Designing a minibinder against a Massilia Rap1a immunity protein domain

An acidic surface is hard to bind, because each carboxylate that a partner covers must be compensated for the water it loses. The site considered here, on a Rap1a immunity protein domain-containing protein from Massilia, sets a cluster of acidic side chains beside a helical patch of glutamine, tyrosine and isoleucine. A binder must therefore accommodate charge and nonpolar surface close together. Every structure and every conclusion about binding below comes from computational prediction, not from measurement.

Target sequence: MTPCAWIGIAACLPLWAQASIPYVYPFNAMSGQEVVEHRLKEPKTQLDYINREKVEAYLNGIKDGAHGREWCLARPVLPDELNLAVVRRLKATRKPAELKENAAPLVLAELRRRFPCPKPGKKKR

Starting minibinder, 84 residues: MDVIEMSIEQVIEKIREAAKNPYLLQVIQRFARRSLGNSPEARETRRRAEEAKSAEEAADILIDYYKKNGKKHALRRLYVVLLL

At the start, the binder's N-terminal loop lies against target K44, Q46 and Y49. Its helix 2 reaches target E53, P79 and D80, and its helix 5 lies across target Y49, I50 and the neighboring acids. Each step makes one or more substitutions in the parent sequence, meaning the best design so far, and is judged against it.

1. The substitution R77→N alters a helix 5 arginine that forms salt bridges with target E53, E56 and D80 and rests against Y49 and the like-charged R52. When it is modeled, the complex is greatly destabilized, and no reliable binding arrangement emerges. A short, neutral amide probably cannot replace a long cation among these acids.

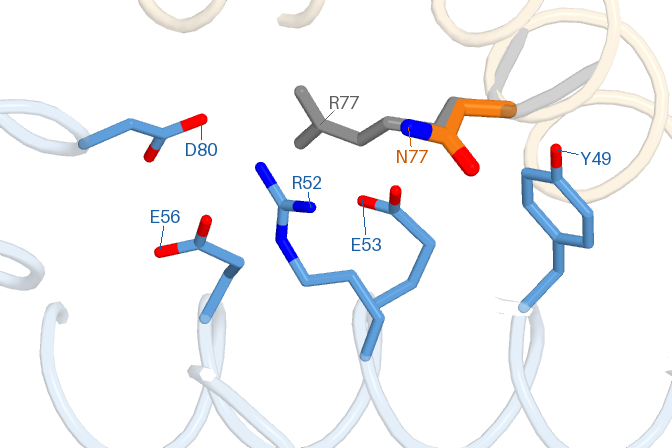
Binder R77→N is overlaid on the parent's pose near target Y49, R52, E53, E56 and D80, with the old side chain gray, the new one orange and target residues blue. The close-ups each come from a single predicted structure, whose polar contacts are dashed; the description keeps to bonds found in a majority of the models.

2. R34→H and L83→S are made together. Binder R34, in helix 2, pairs with target E53 and D80 and lies against P79, while binder L83 only grazes target Q46. The variant is predicted to bind far less avidly than the parent sequence, and its placement is uncertain. Lost ion pairs or serine's weaker helix propensity could contribute, but the effects cannot be separated.

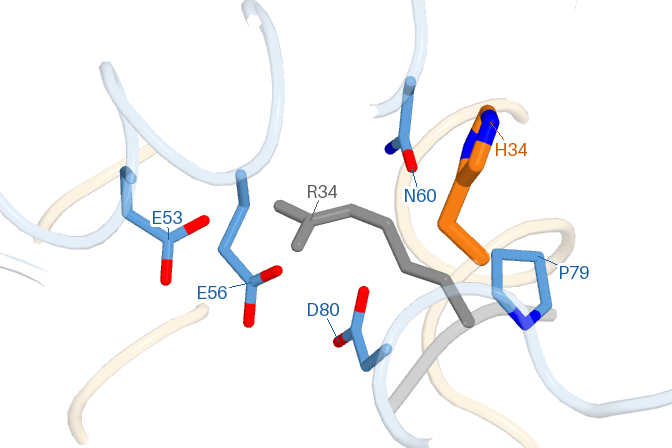
Binder R34→H is shown with target E53, E56, N60, P79 and D80.

3. R34→I replaces the same salt-bridging arginine, and Y79→M replaces a binder tyrosine in marginal contact with target Q46. If tested, this pair is expected to come out far behind the parent sequence. The model finds no dependable pose. A β-branched hydrocarbon may sit poorly beside target D80, although the methionine may share responsibility.

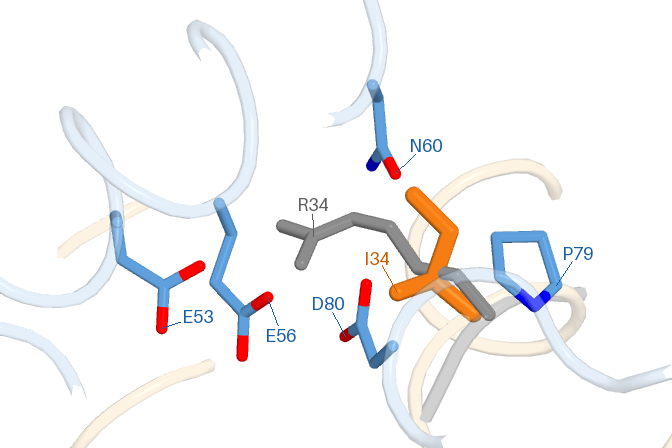
Binder R34→I is overlaid on the parent's pose near target E53, P79 and D80.

4. R77→W puts an indole in place of the arginine that bridges target E53, E56 and D80. In the model, the complex is severely destabilized and has no well-defined geometry. Tryptophan offers ample surface for packing, but that presumably cannot make up for the missing positive charge.

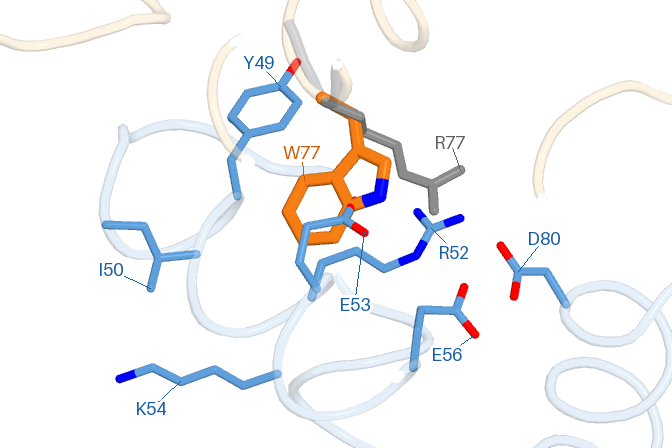
Binder R77→W is overlaid on the parent's pose among target Y49, R52, E53, E56 and D80.

5. D2→Y changes the binder's N-terminal loop, where aspartate lies against target Q46 and hydrogen-bonds to its backbone. The variant is predicted to bind less avidly than the parent sequence. It cannot be placed with confidence, perhaps because a bulky ring cannot reproduce the short-range hydrogen bond of a small carboxylate.

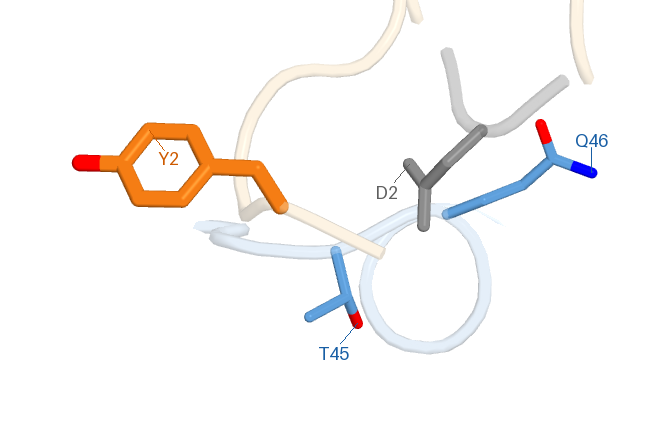
Binder D2→Y is overlaid on the parent's pose beside target T45 and Q46.

6. V3→A trims the next binder residue, which touches target Q46 and Y49 and hydrogen-bonds to Q46 through its own backbone. In a test, it is expected to fall behind the parent sequence. The prediction settles on no clear arrangement. Alanine retains the backbone groups, so the likely loss is the side-chain packing that holds them in position.

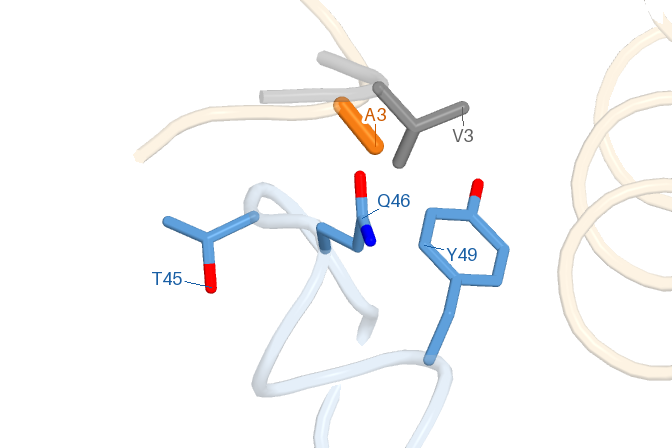
Binder V3→A is shown with target T45, Q46 and Y49.

7. R77→L places a purely aliphatic side chain where arginine contacts target Y49 and the acidic cluster. When it is modeled, the complex is strongly destabilized, with no trustworthy pose. Leucine suits a helix well, which suggests that the difficulty lies in leaving the target's carboxylates without a partner.

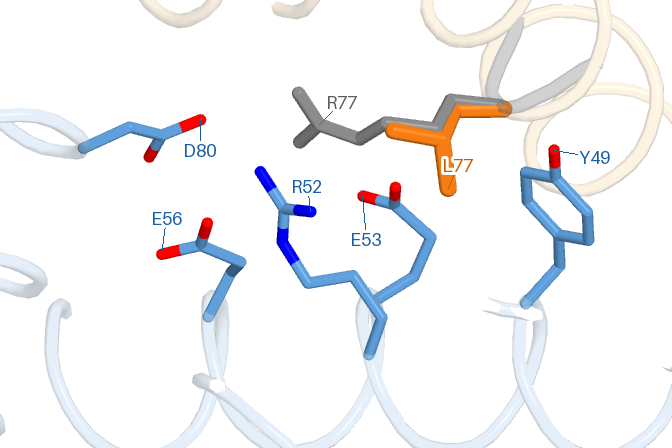
Binder R77→L is overlaid on the parent's pose near target Y49, E53, E56 and D80.

8. R77→K exchanges the cation that pairs with target E53, E56 and D80, while Y79→E puts an acid at a position that skims target Q46. The variant is predicted to bind much less avidly than the parent sequence, and its contacts cannot be assigned. Lysine may lack the broad hydrogen-bonding reach of a guanidinium group. The added glutamate could also be repelled by the acidic site, so this step does not judge lysine alone.

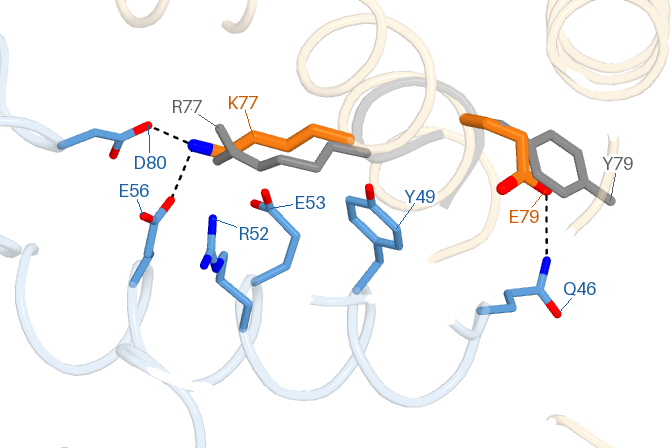
Binder R77→K and Y79→E are shown with target Q46, Y49, E53, E56 and D80.

9. F31→Y and H73→W enlarge two binder rings. F31 makes only slight contact with target E53, whereas H73 hydrogen-bonds to target Y49. If tested, the pair is expected to finish far behind the parent sequence. No convincing complex is found. The indole may spoil the hydrogen-bond geometry, or the new hydroxyl at position 31 may be hard to accommodate.

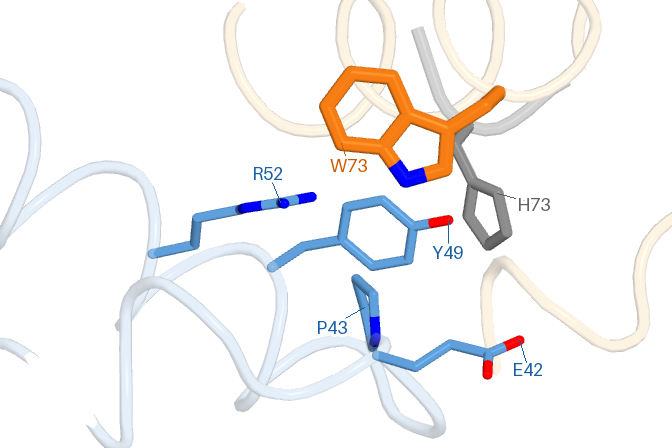
Binder H73→W is shown with target E42, P43, Y49 and R52.

10. I4→V shortens a loop residue that rests on target K44, and R33→M removes a helix 2 charge at the fringe of target L78 and P79. When they are modeled together, the complex is stabilized. Binder V4 now contacts target T45 and Y49 as well as K44, while M33 remains as peripheral as the arginine. The smaller side chain plausibly lets the loop settle closer, though neither substitution is isolated. Both are carried forward into the new parent sequence.

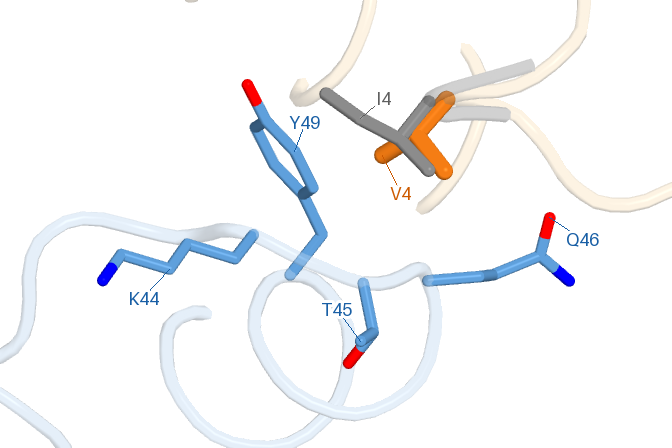
Binder I4→V is shown with target K44, T45, Q46 and Y49.

11. L83→M alters the end of helix 5, where leucine brushes target Q46. The variant is predicted to bind about as well as the parent sequence. Methionine reaches target I50 as well as Q46, but only glancingly, so it probably buries little additional surface. The parent keeps its leucine.

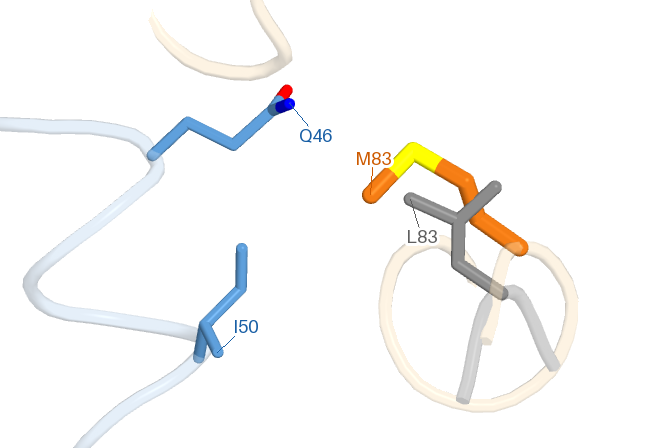
Binder L83→M is shown with target Q46 and I50.

12. V80→Y introduces an aromatic ring where a helix 5 valine nestles against target Y49 and I50. If tested, it is expected to trail the parent sequence by a wide margin. The binder no longer has a reliable position, most likely because tyrosine is too large for the space between the helices.

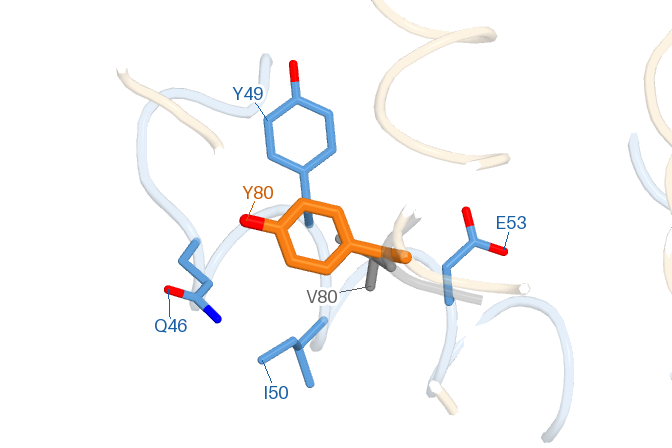
Binder V80→Y is shown with target Q46, Y49, I50 and E53.

13. V80→I adds a single methylene to the same valine, again facing target Y49 and I50. The modeled complex is stabilized. Isoleucine keeps those contacts and extends to target Q46, and elsewhere binder N38 comes to rest on target L78. A modest enlargement that preserves β-branching appears to fill the available room without crowding it. I80 joins the parent sequence.

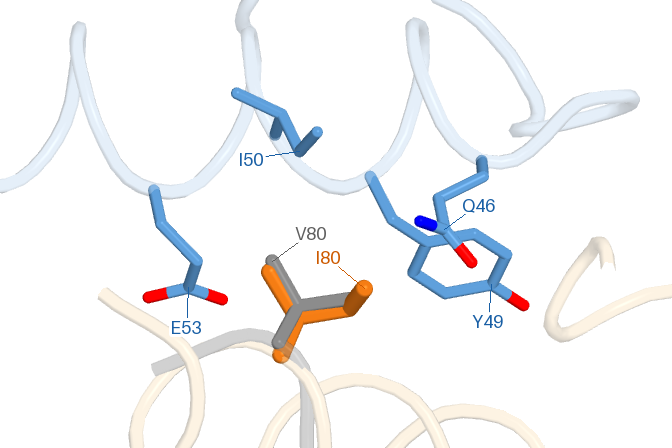
Binder V80→I is shown with target Q46, Y49, I50 and E53.

14. V4→I restores the original loop residue, and H73→S shortens a helix 5 side chain. In the current parent, V4 contacts target T45 and Y49, while H73 lies against target Y49 and hydrogen-bonds to both it and E42. The variant is predicted to bind far less avidly. I4 returns to target K44 alone, and S73 makes neither hydrogen bond and scarcely reaches Y49. Both substitutions withdraw contact from the same tyrosine, which may explain the size of the loss.

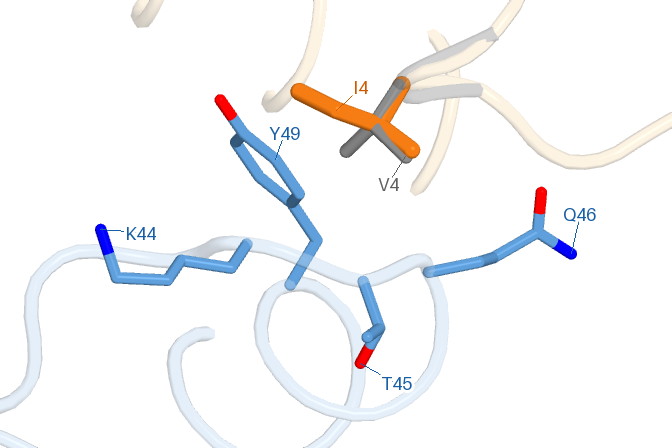
Binder V4→I is shown with target K44, T45, Q46 and Y49.

15. R34→A, made alone, truncates the arginine that pairs with target E53 and D80 and touches P79. In a test, it is expected to come out behind the parent sequence. The salt bridges disappear, but A34 still rests on target P79 and gains a backbone-to-backbone hydrogen bond with D80. The arginine side chain thus seems useful in this background, although the binder can dock without it.

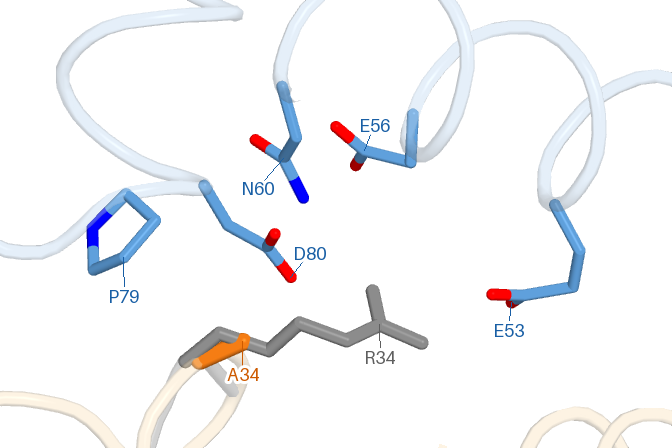
Binder R34→A is shown with target E53, P79 and D80.

16. D2→E and R34→K both conserve charge, the first at the hydrogen bond to the backbone of target Q46 and the second at the salt bridges to target E53 and D80. When they are modeled, the complex is destabilized. E2 still touches target Q46 but loses the hydrogen bond, and K34 lies against target P79 and D80 without forming ion pairs. Either loss could matter, and both suggest that these polar contacts depend on side-chain length and shape as well as charge.

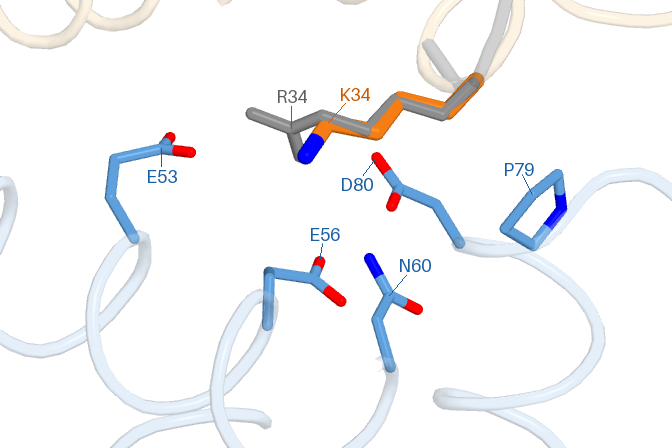
Binder R34→K is shown with target E53, P79 and D80.

17. I80→L swaps the residue lying against target Q46, Y49 and I50 for its isomer. The variant is predicted to bind much less avidly than the parent sequence. Leucine retains Q46 and Y49 but loses I50, which both valine and isoleucine reach. Since the volume is unchanged, the position of the branch is the likely cause.

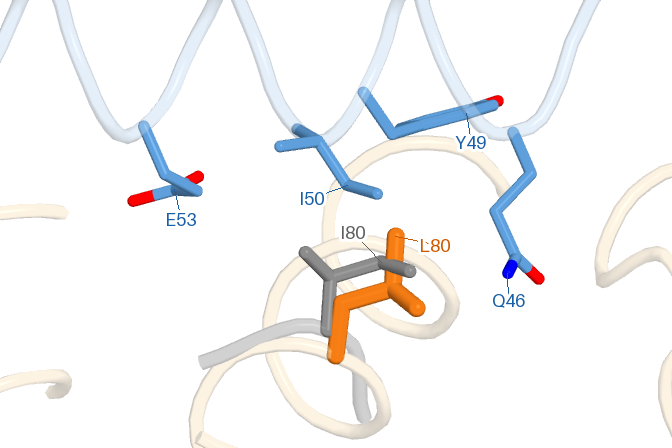
Binder I80→L is shown with target Q46, Y49, I50 and E53.

18. F31→L and R34→N both alter helix 2, where F31 grazes target E53 and R34 touches target P79 and pairs with E53 and D80. If tested, this pair is expected to come out ahead of the parent sequence. L31 has no persistent target contact, while N34 gives up the salt bridges, rests on target P79 and makes a backbone-to-backbone hydrogen bond with D80. Elsewhere, binder L84 gains contact with target E53 and binder N38 leaves target L78. Binder R77 draws away from target Y49 and the like-charged R52. A small repositioning that eases this repulsion may be the benefit. Alanine makes the same local contacts in step 15, so those alone cannot explain the gain, and neither substitution can be credited separately. Both enter the parent sequence.

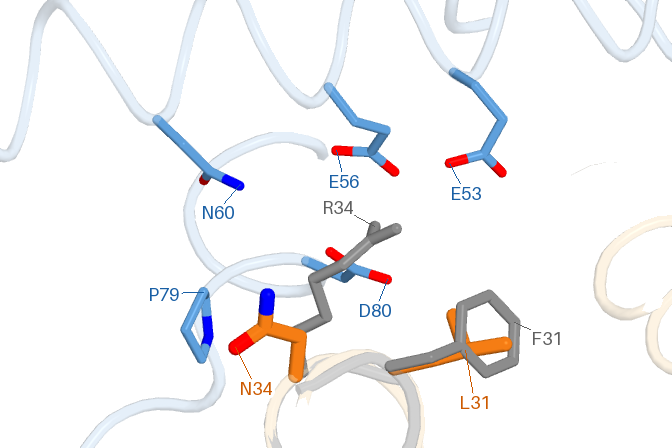
Binder R34→N and F31→L are shown with target E53, E56, N60, P79 and D80.

19. Y66→A removes a ring from binder helix 4 that has no lasting contact with the target. When it is modeled, the complex is greatly destabilized. A66 likewise stays clear of the target, but binder N34 trades its backbone hydrogen bond with target D80 for simple packing, and binder R46 meets target L78. These shifts do not readily explain so large a loss; the tyrosine may support the binder's own fold. The parent keeps Y66.

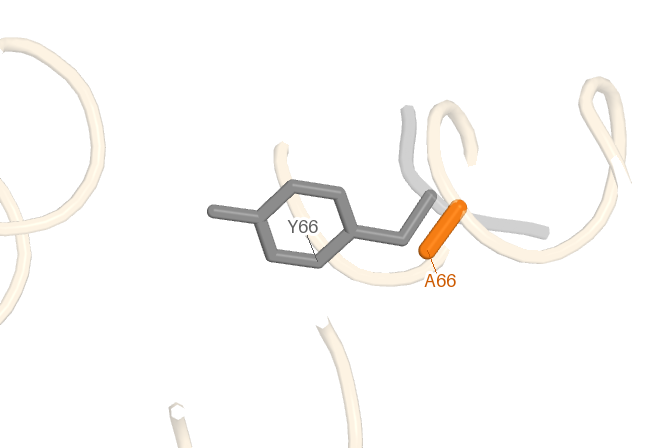
Binder Y66→A is shown, with no target residue near enough to be drawn.

The best design overall is that of step 18, which carries I4→V, F31→L, R33→M, R34→N and V80→I. It is predicted to be far better than the starting design, and its interface is modeled with confidence.

Final sequence: MDVVEMSIEQVIEKIREAAKNPYLLQVIQRLAMNSLGNSPEARETRRRAEEAKSAEEAADILIDYYKKNGKKHALRRLYIVLLL

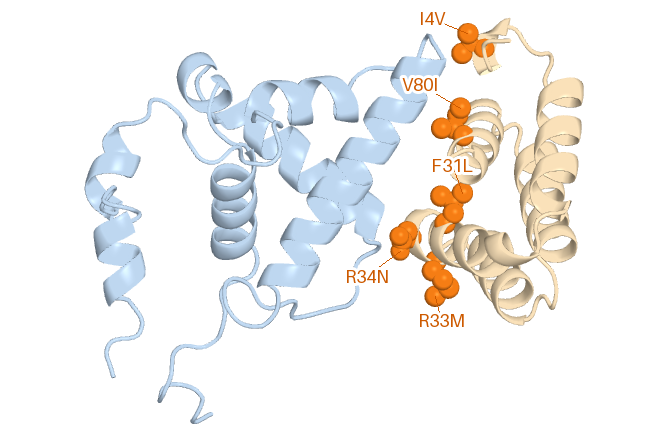
The whole final complex is shown with the target pale blue, the binder pale orange and the side chains that differ from the start as orange spheres.

The predictions favor a binder that meets the acidic cluster with an arginine and surrounds target Y49 with closely fitted side chains. Binder R77 supplies the charge, pairing with target E53 and D80, and amide, aliphatic and aromatic replacements are all strongly disfavored. Position 80 calls for a β-branched residue that reaches target I50, with isoleucine preferred to valine, and leucine and tyrosine to be avoided. Along the same helix, binder H73 hydrogen-bonds to target Y49 and R76 lies against it, while binder V81 and the terminal L84 cover target E53.

In the N-terminal loop, the models prefer compact residues: aspartate at position 2 for the backbone of target Q46, and valines at positions 3 and 4 against target Y49, the latter adopted together with M33. Position 34 depends on context. Arginine is favored over alanine, yet asparagine combined with L31 is better still, meeting target P79 and D80 without a salt bridge. Position 83 tolerates methionine but gains nothing from it. Finally, the predictions argue against assuming that equal charge or equal volume gives an equal fit, and against stripping a large residue such as binder Y66 merely because it lies outside the interface.